The binder covers a largely hydrophobic surface of Curlin from Hyphomicrobiales: an exposed strand edge, the sheet face beside it and one side of a helix.

Target sequence: MPRNTIIASIAAALIATATLDAPAQAGGQVAIDIKPQNADQEKAMRAGLMIYGIVNQMQNGANIKQNGFGNMAGIGQNGSGNYGVVHQQGNGHSGTLQQNGNDNAYGVFQFGENTNTDVVQNGNGETGATVVIGW

The binder has 91 residues, with two strands followed by two helices.

Starting sequence: NNDDDDLLVLVIKGRSPKSNSETILFVPANVTDGREQYLEDLFREIFAIVKQMIEAGGGNVSDEEIGRAVDVVVTLIKLMIEALEEMRAQR

Predicted starting complex, target first:
């Protein structure tokens, strides 16, 4: 029941963004940001990202995985205990993650073509993830 | 209380040369057995809408790319929920 309301809200937002005005030459992107809302969710997101990383044979610290052509990625970490992932699948992606502080964790996941995502964390124990698909 | 009413917040952002959009989605975090298919079905429908919009605009995205994006979102949400449940069991 709530599912149909959720879908309608998303459809309305996405229609407002792109398709009715211009079947465009320039493309676009849709991103989903997962945003923890409290300390327990922050800890859970960090745990989830690190388990995801173990399953995908990633290491502590900063992880960049690129599959395709023309992809650009960067991770900056100022502080200790930060965990970052930028995973790009497809072509023409640009993704950056800057983590300023301690014990932050973030995952950037880019699919399709020509996505551009820049994430900055300023704090301690902040977490999240961005999954984007572009064309 | 907070454990019973935990909601995950997802922000869905659309961007094109002419416009931007943002919407906030609230997803229940108290998943029991059998609800995992709900998450997969939900995000497959979301990305199916995204695919329709891409194609209406003259673009193209493969079902494989859609599937990869769905898999990541669902996997991360499931891992978060499992971690939250573990933390509650320890308290």
């Amino acid at each position: 029941m709530p599912r149909n309301t959720i879908i309608a809200s998303i459809a309305a937002a996405l229609i407002a963004t792109a398709t009715l005005d211009a079947p465009a030459q320039a493309g676009g992107q849709v991103a989903i940001d997962i945003k923890p809302q409290n300390a327990d969710q922050e800890k859970a997101m960090r745990a989830g990202l690190m388990i995801y990383g173990i399953v995908n044979q990633m290491q502590n610290g900063a992880n960049i995985k690129q599959n395709g052509f023309g992809n650009m990625a960067g991770i900056g970490q100022n502080g200790s205990g930060n965990y970052g992932v930028v995973h790009q699948q497809g072509n023409g992606h640009s993704g950056t993650l800057q983590q300023n502080g301690n014990d932050n964790a973030y995952g950037v996941f880019q699919f399709g073509e020509n996505t551009n995502t820049d994430v900055v964390q300023n704090g301690n124990g902040e977490t999240g993830a961005t999954v984007v698909i572009g064309w | 209380n907070n454990d019973d009413d935990d909601l995950l917040v997802l922000v869905i952002k659309g961007r094109s040369p002419k416009s931007n959009s943002e919407t906030i989605l609230f997803v229940p975090a108290n998943v029991t057995d059998g609800r995992e298919q709900y998450l997969e079905d939900l995000f497959r429908e979301i990305f199916a809408i995204v695919k329709q919009m891409i194609e209406a605009g003259g673009g193209n995205v493969s079902d494989e790319e859609i599937g990869r994006a769905v898999d990541v979102v669902v996997t991360l949400i499931k891992l978060m929920i499992e971690a939250l449940e573990e933390m509650r069991a320890q308290r």

All structures here are computed, and every verdict on binding is a prediction rather than a measurement. Each mutant alters the working design, meaning the best binder so far.

## Mutant 1

Do p.Arg15Asn and p.Val50Ile hurt or help binding? In the binder's first strand, Arg15 pairs backbones with target Gln29 and rests against it; first-helix Val50 touches target Val30.

Result: Neither, by prediction, so neither is kept. Asn15 retains the pairing, which needs no particular side chain, but loses the packing. Ile50 still meets target Val30.

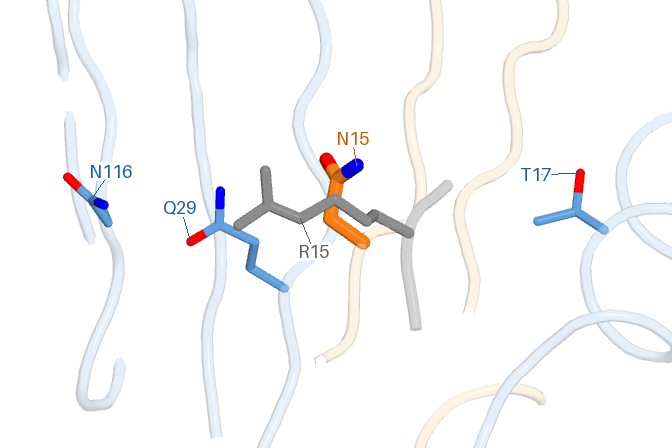
p.Arg15Asn near target Gln29, with the old side chain gray, the new one orange and target residues blue. The close-ups each come from a single predicted structure, whose polar contacts are dashed; the text counts only contacts that most of the models share.

## Mutant 2

Good or bad for binding: p.Ser21Tyr with p.Met80Ser? Second-strand Ser21 hydrogen-bonds to target Ala13 and Thr17; second-helix Met80 lies against target Ala44 and Met45.

Result: Bad, as modelled; both are dropped. Tyr21 touches the same partners without hydrogen bonds, and Ser80 reaches only target Met45. Either the lost bonds or the reduced hydrophobic packing could be responsible.

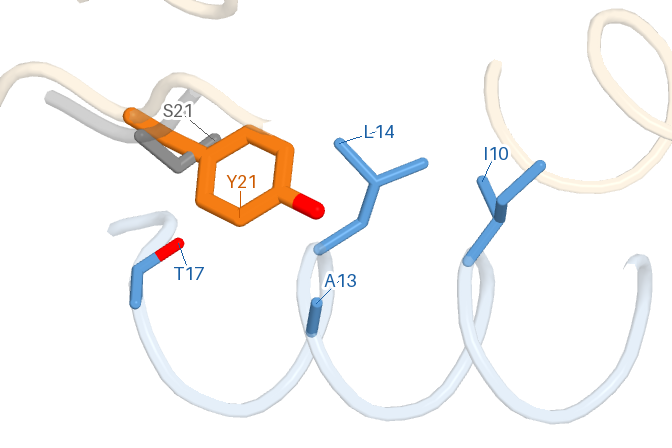
p.Ser21Tyr beside target Ala13 and Thr17.

## Mutant 3

What's the likely effect of p.Phe47Lys with p.Met53Val? In the binder's first helix, Phe47 touches target Ile32 and Ile133, and Met53 touches target Leu14.

Result: A predicted gain in binding; this becomes the working design. Lys47 has no stable target contact, Val53 meets target Val30, and the binder shifts, bringing its Leu8 onto target Ile34 and its Val50 onto target Ile32. Removing bulk may let it settle better, but neither mutation can be credited alone.

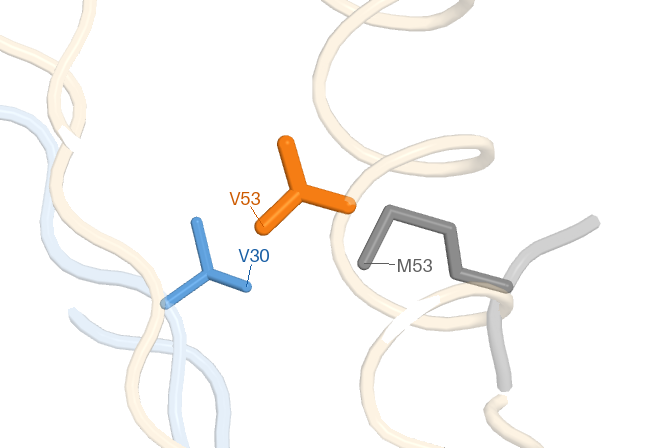
p.Met53Val near target Val30, with the old binder overlaid on the new pose.

## Mutant 4

Could p.Val53Leu and p.Asn60His give a tighter hold? Binder Val53 rests on target Val30, while loop residue Asn60 grazes target Trp135.

Result: No, the predicted hold stays similar, and the working design stands. Both replacements keep those contacts, suggesting that position 53 has room for leucine without profiting from it.

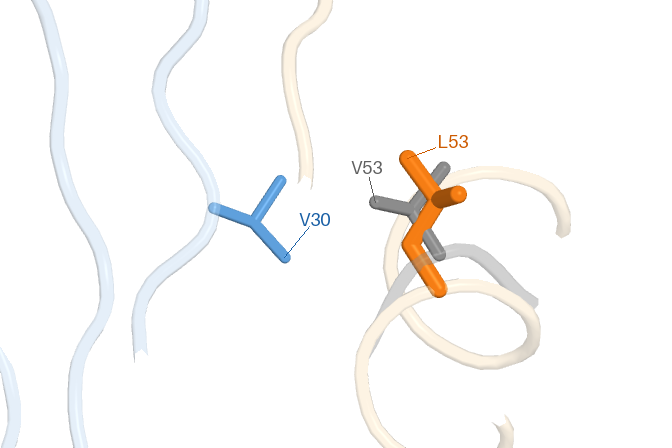
p.Val53Leu beside target Val30.

## Mutant 5

Which way do p.Glu65Leu and p.Ala69Val shift affinity? Second-helix Glu65 touches target Phe111 and hydrogen-bonds to the backbone of target Gly112; binder Ala69 meets target Phe111 and Ile133.

Result: Neither way; computed affinity is about unchanged, and neither is kept. Both new side chains touch target Phe111 and Ile133, so hydrophobic packing may offset the lost hydrogen bond.

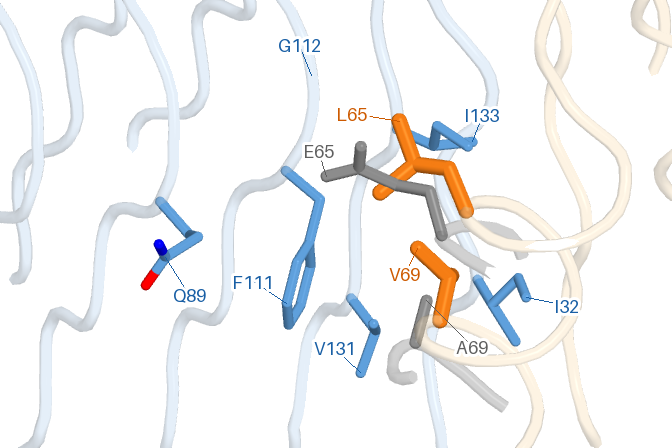
p.Glu65Leu and p.Ala69Val near target Phe111, Gly112 and Ile133.

## Mutant 6

Does p.Leu79Glu hurt or help binding? Second-helix Leu79 lies against Gly48, Ile51 and Tyr52 of the target's helix.

Result: Neither, in the prediction; leucine stays. Glu79 loses target Tyr52 but keeps the other partners, perhaps packing with its carbon stem while its charge faces water.

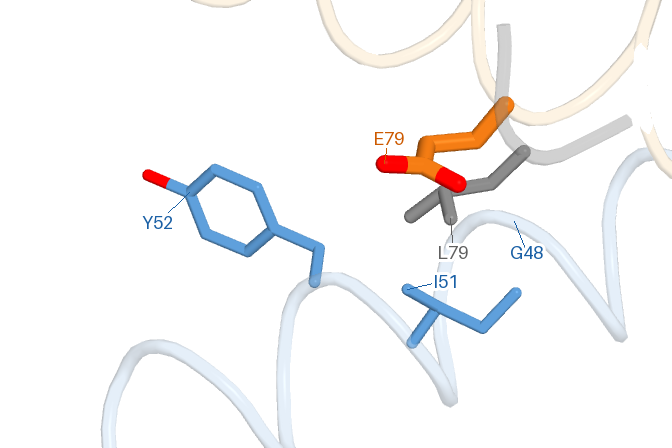
p.Leu79Glu beside target Gly48, Ile51 and Tyr52.

## Mutant 7

Good or bad for binding: p.Arg44Ser with p.Glu45Ser? Neither first-helix residue consistently touches the target in the working design.

Result: Predicted to be neither good nor bad, and not carried forward. The serines also make no lasting contact, which probably explains the indifference.

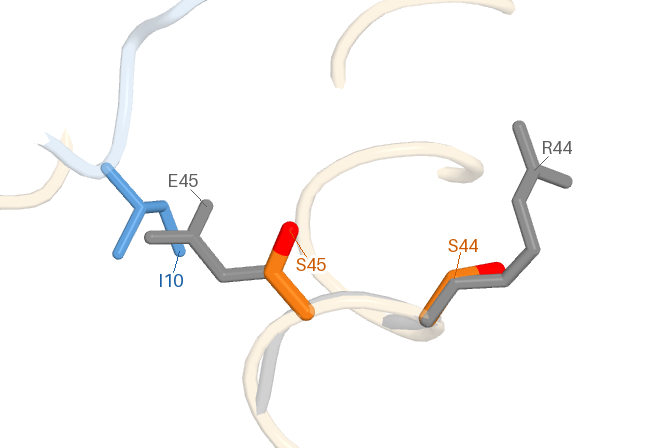
p.Arg44Ser and p.Glu45Ser with target Ile10, the old binder overlaid on the new pose.

## Mutant 8

What's the likely effect of p.Leu8Asp with p.Ile54Leu? First-strand Leu8 sits against target Ile34 and Lys35; first-helix Ile54 meets target Trp135.

Result: A predicted loss in binding; both are dropped. Asp8 merely brushes target Gln41, while Leu54 touches target Ile133 and Trp135. The binder shifts, and its Val11 replaces Val9 as backbone partner of target Lys35. A charge at a hydrophobic contact plausibly disturbs the strand pairing, although neither mutation is tested alone.

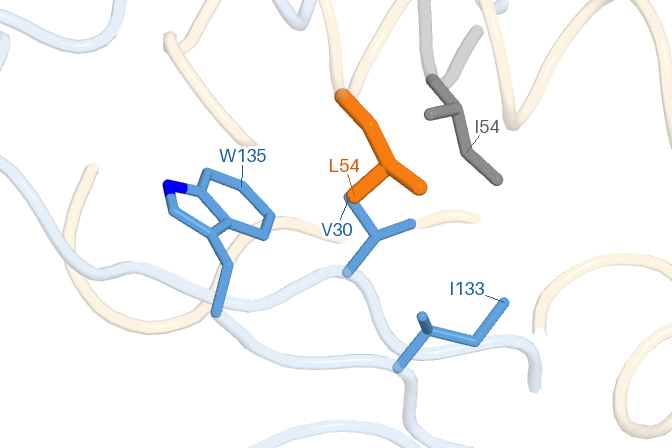
p.Ile54Leu near target Val30, Ile133 and Trp135.

## Mutant 9

Could p.Leu8Ile and p.Glu65Leu tighten the hold? Binder Leu8 touches target Ile34 and Lys35, and binder Glu65 engages target Phe111 and Gly112.

Result: No, the modelled hold stays similar; neither is kept. Ile8 retains its partners and adds target Pro36, while Leu65 touches only target Phe111. Isoleucine apparently preserves the hydrophobic character that suits position 8.

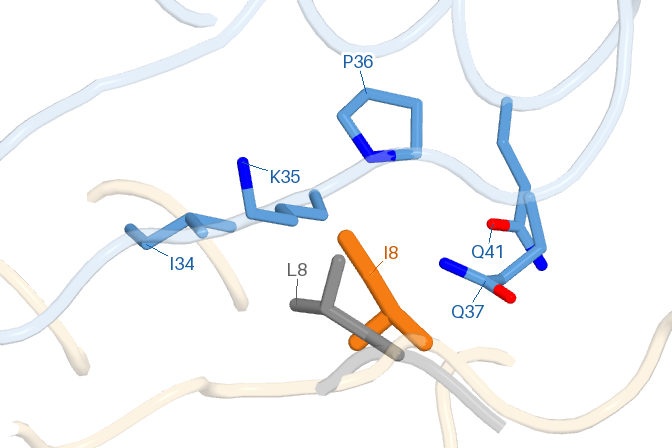
p.Leu8Ile beside target Ile34, Lys35 and Pro36.

## Mutant 10

In which direction does p.Asn20Thr shift affinity? Second-strand Asn20 only skims target Thr19, Leu20 and Asp21.

Result: Upward; predicted affinity rises, and this becomes the working design. Thr20 has no stable target contact, but binder Val9 now rests against target Lys35, and binder Leu25 and Glu45 against target Ile10. Threonine favors strands and may steady this one; its own contacts do not explain the gain.

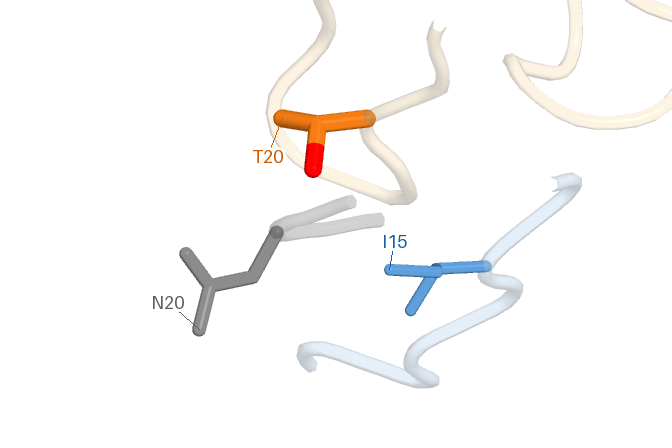
p.Asn20Thr with target Ile15, the old binder overlaid on the new pose.

## Mutant 11

Does p.Arg91Asn hurt or help binding? Arg91, at the binder's C-terminus, forms a salt bridge with target Asp40.

Result: Neither, as computed; arginine stays. Asn91 loses the bridge, which may be worth little at an exposed, mobile chain end.

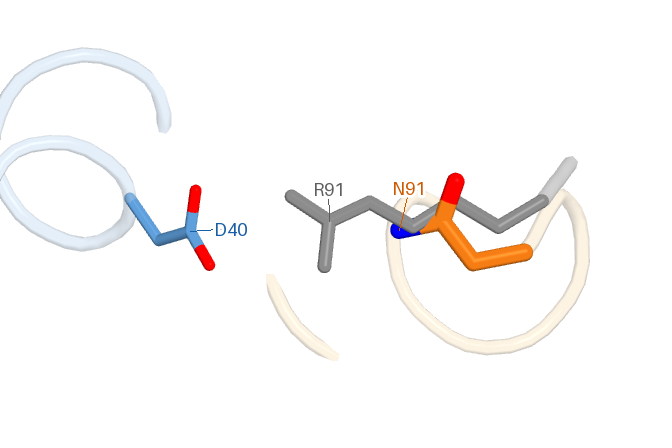
p.Arg91Asn near target Asp40.

## Mutant 12

Good or bad for binding: p.Ala56Leu? First-helix Ala56 has no regular partner on the target.

Result: Neither good nor bad, by prediction; alanine stays. Leu56 just grazes target Ala16, probably burying too little surface to matter.

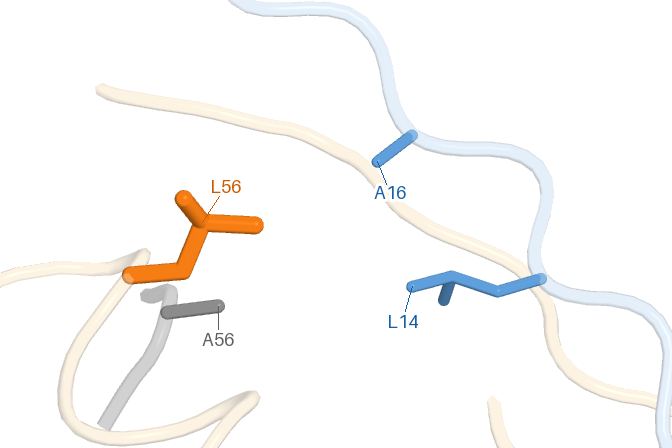
p.Ala56Leu near target Leu14 and Ala16.

## Mutant 13

What's the likely effect of p.Leu10Phe with p.Leu76Val? First-strand Leu10 touches target Ile34; second-helix Leu76 nestles among target Ile34, Leu49, Tyr52 and Phe109.

Result: No real change is expected, and neither is kept. Phe10 still meets target Ile34, while Val76 touches target Met45, Leu49 and Tyr52. Both remain hydrophobic, and growth at one position may compensate for shrinkage at the other.

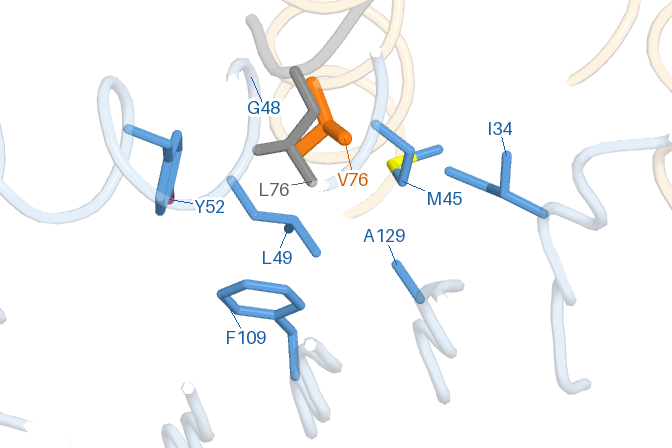
p.Leu76Val among target Ile34, Met45, Leu49, Tyr52 and Phe109.

## Mutant 14

Could p.Leu79Met and p.Met87Gln give a tighter hold? Along the binder's second helix, Leu79 touches target Gly48, Ile51 and Tyr52, and Met87 touches target Asp40, Lys43 and Ala44.

Result: No, the predicted hold is similar, and the working design stands. Met79 keeps leucine's partners. Gln87 touches target Lys43 and hydrogen-bonds to the backbone of target Asp40, seemingly an even trade for lost packing.

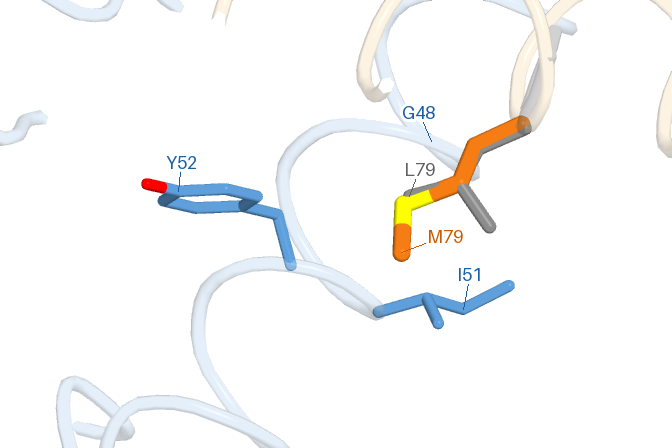
p.Leu79Met beside target Gly48, Ile51 and Tyr52.

## Mutant 15

Which way does p.Leu84Met move affinity? Second-helix Leu84 rests on target Asp40, Gln41 and Ala44.

Result: Neither way; modelled affinity is about the same, and leucine stays. Met84 covers the same residues, so the similarly sized side chains appear interchangeable here.

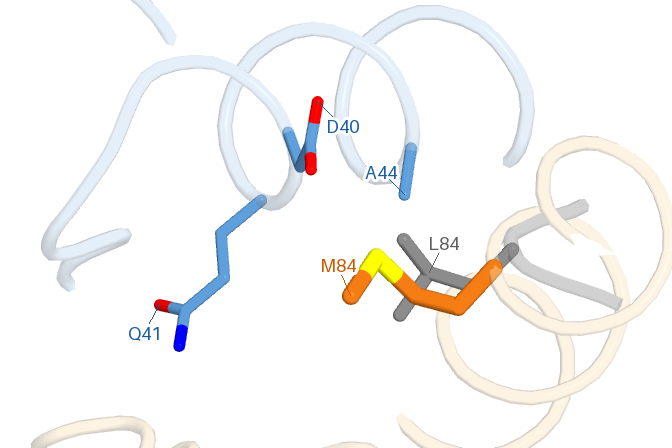
p.Leu84Met beside target Asp40, Gln41 and Ala44.

## Mutant 16

Do p.Gly57Leu and p.Ala83Val hurt or help binding? First-helix Gly57 brushes target Trp135, and second-helix Ala83 touches target Ala44.

Result: Neither, as predicted; both are set aside. Leu57 leans on target Trp135, and Val83 adds target Ala47. Losses elsewhere, including binder Ile54's contact with target Val30, may cancel these additions.

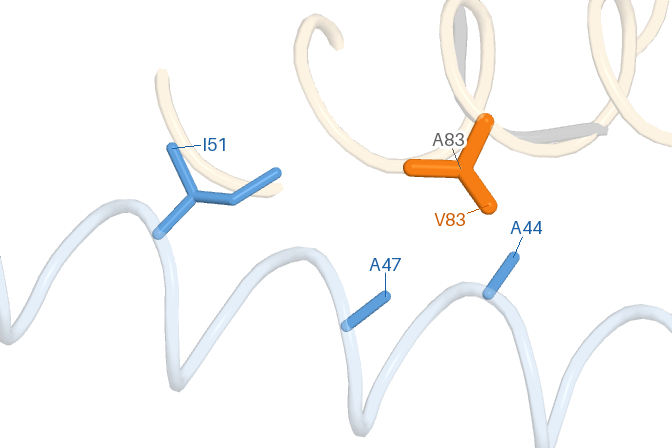
p.Ala83Val near target Ala44, Ala47 and Ile51.

## Mutant 17

Good or bad for binding: p.Leu84Glu? Binder Leu84 covers Asp40, Gln41 and Ala44 at the start of the target's helix.

Result: Computed to be neither; leucine stays. Glu84 gives up that packing and sits near the like charge of target Asp40. Surrounding water may soften the repulsion, but the contacts alone do not explain the tolerance.

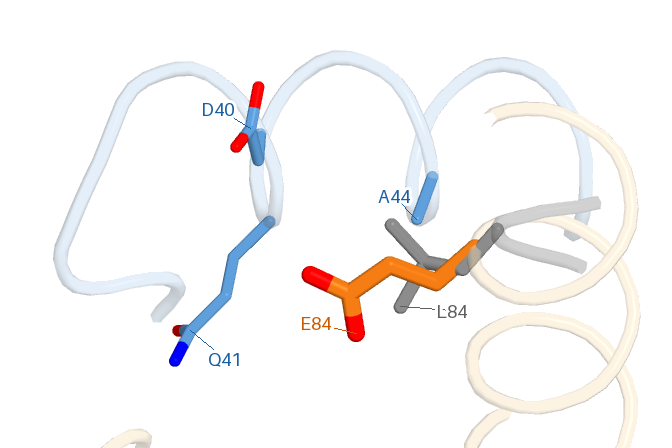
p.Leu84Glu beside target Asp40, Gln41 and Ala44.

## Mutant 18

What's the likely effect of p.Phe26Leu with p.Arg68Gln? Second-strand Phe26 skims target Ser9; second-helix Arg68 lies against target Phe111.

Result: No real change in predicted binding; neither is kept. Leu26 makes no lasting contact, and Gln68 still meets target Phe111, suggesting that this contact needs no positive charge.

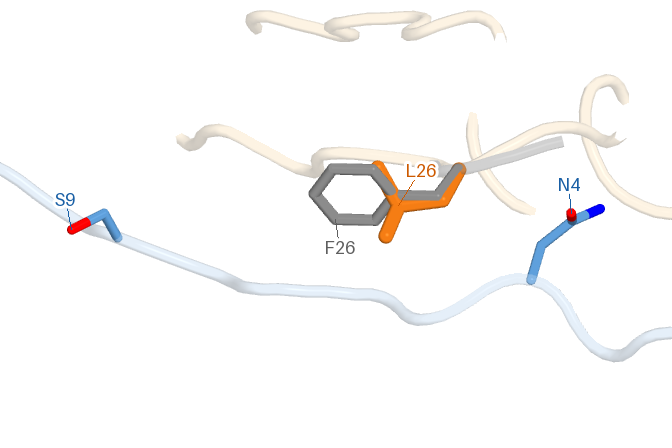
p.Phe26Leu near target Asn4 and Ser9.

## What the predictions favor

The best design is mutant 10, which carries p.Asn20Thr, p.Phe47Lys and p.Met53Val. It is predicted to bind far better than the starting design.

Final sequence: NNDDDDLLVLVIKGRSPKSTSETILFVPANVTDGREQYLEDLFREIKAIVKQVIEAGGGNVSDEEIGRAVDVVVTLIKLMIEALEEMRAQR

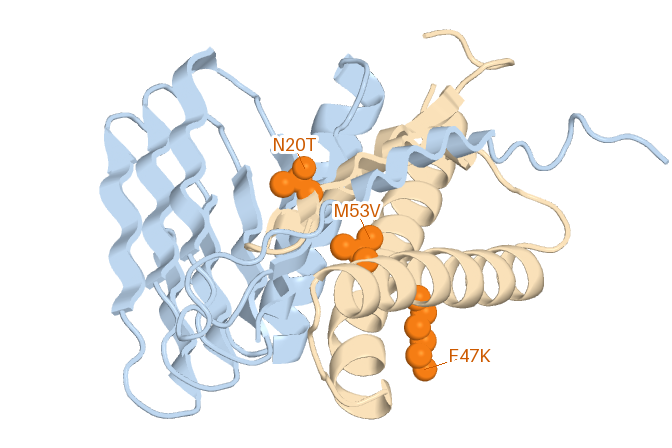
The final complex, with the target pale blue, the binder pale orange and side chains that differ from the start as orange spheres.

The predictions favor a binder that pairs with the target's strand edge and covers the hydrophobic surface beside it. Binder Val9, Val11, Lys13 and Arg15 make backbone hydrogen bonds to target Lys35, Asp33, Ala31 and Gln29, respectively, while hydrophobic side chains at binder positions 8 and 10 cover target Ile34.

In the binder's first helix, aliphatic residues at 50, 53 and 54 suit the patch formed by target Val30, Ile32 and Trp135. Binder Lys47 with Val53 is favored as a pair, and Thr20 seems to help indirectly. In the second helix, nonpolar residues at 69, 72, 73, 76 and 80 span the target's sheet and helix. Binder positions 65, 68, 79, 84, 87 and 91 tolerate changes in polarity or charge, and extra hydrophobic bulk at the margins brings no predicted gain.

The predictions argue against putting an acidic residue at binder position 8, removing the hydrogen bonds of binder Ser21, or making binder Met80 small and polar, though each warning rests on a double mutant.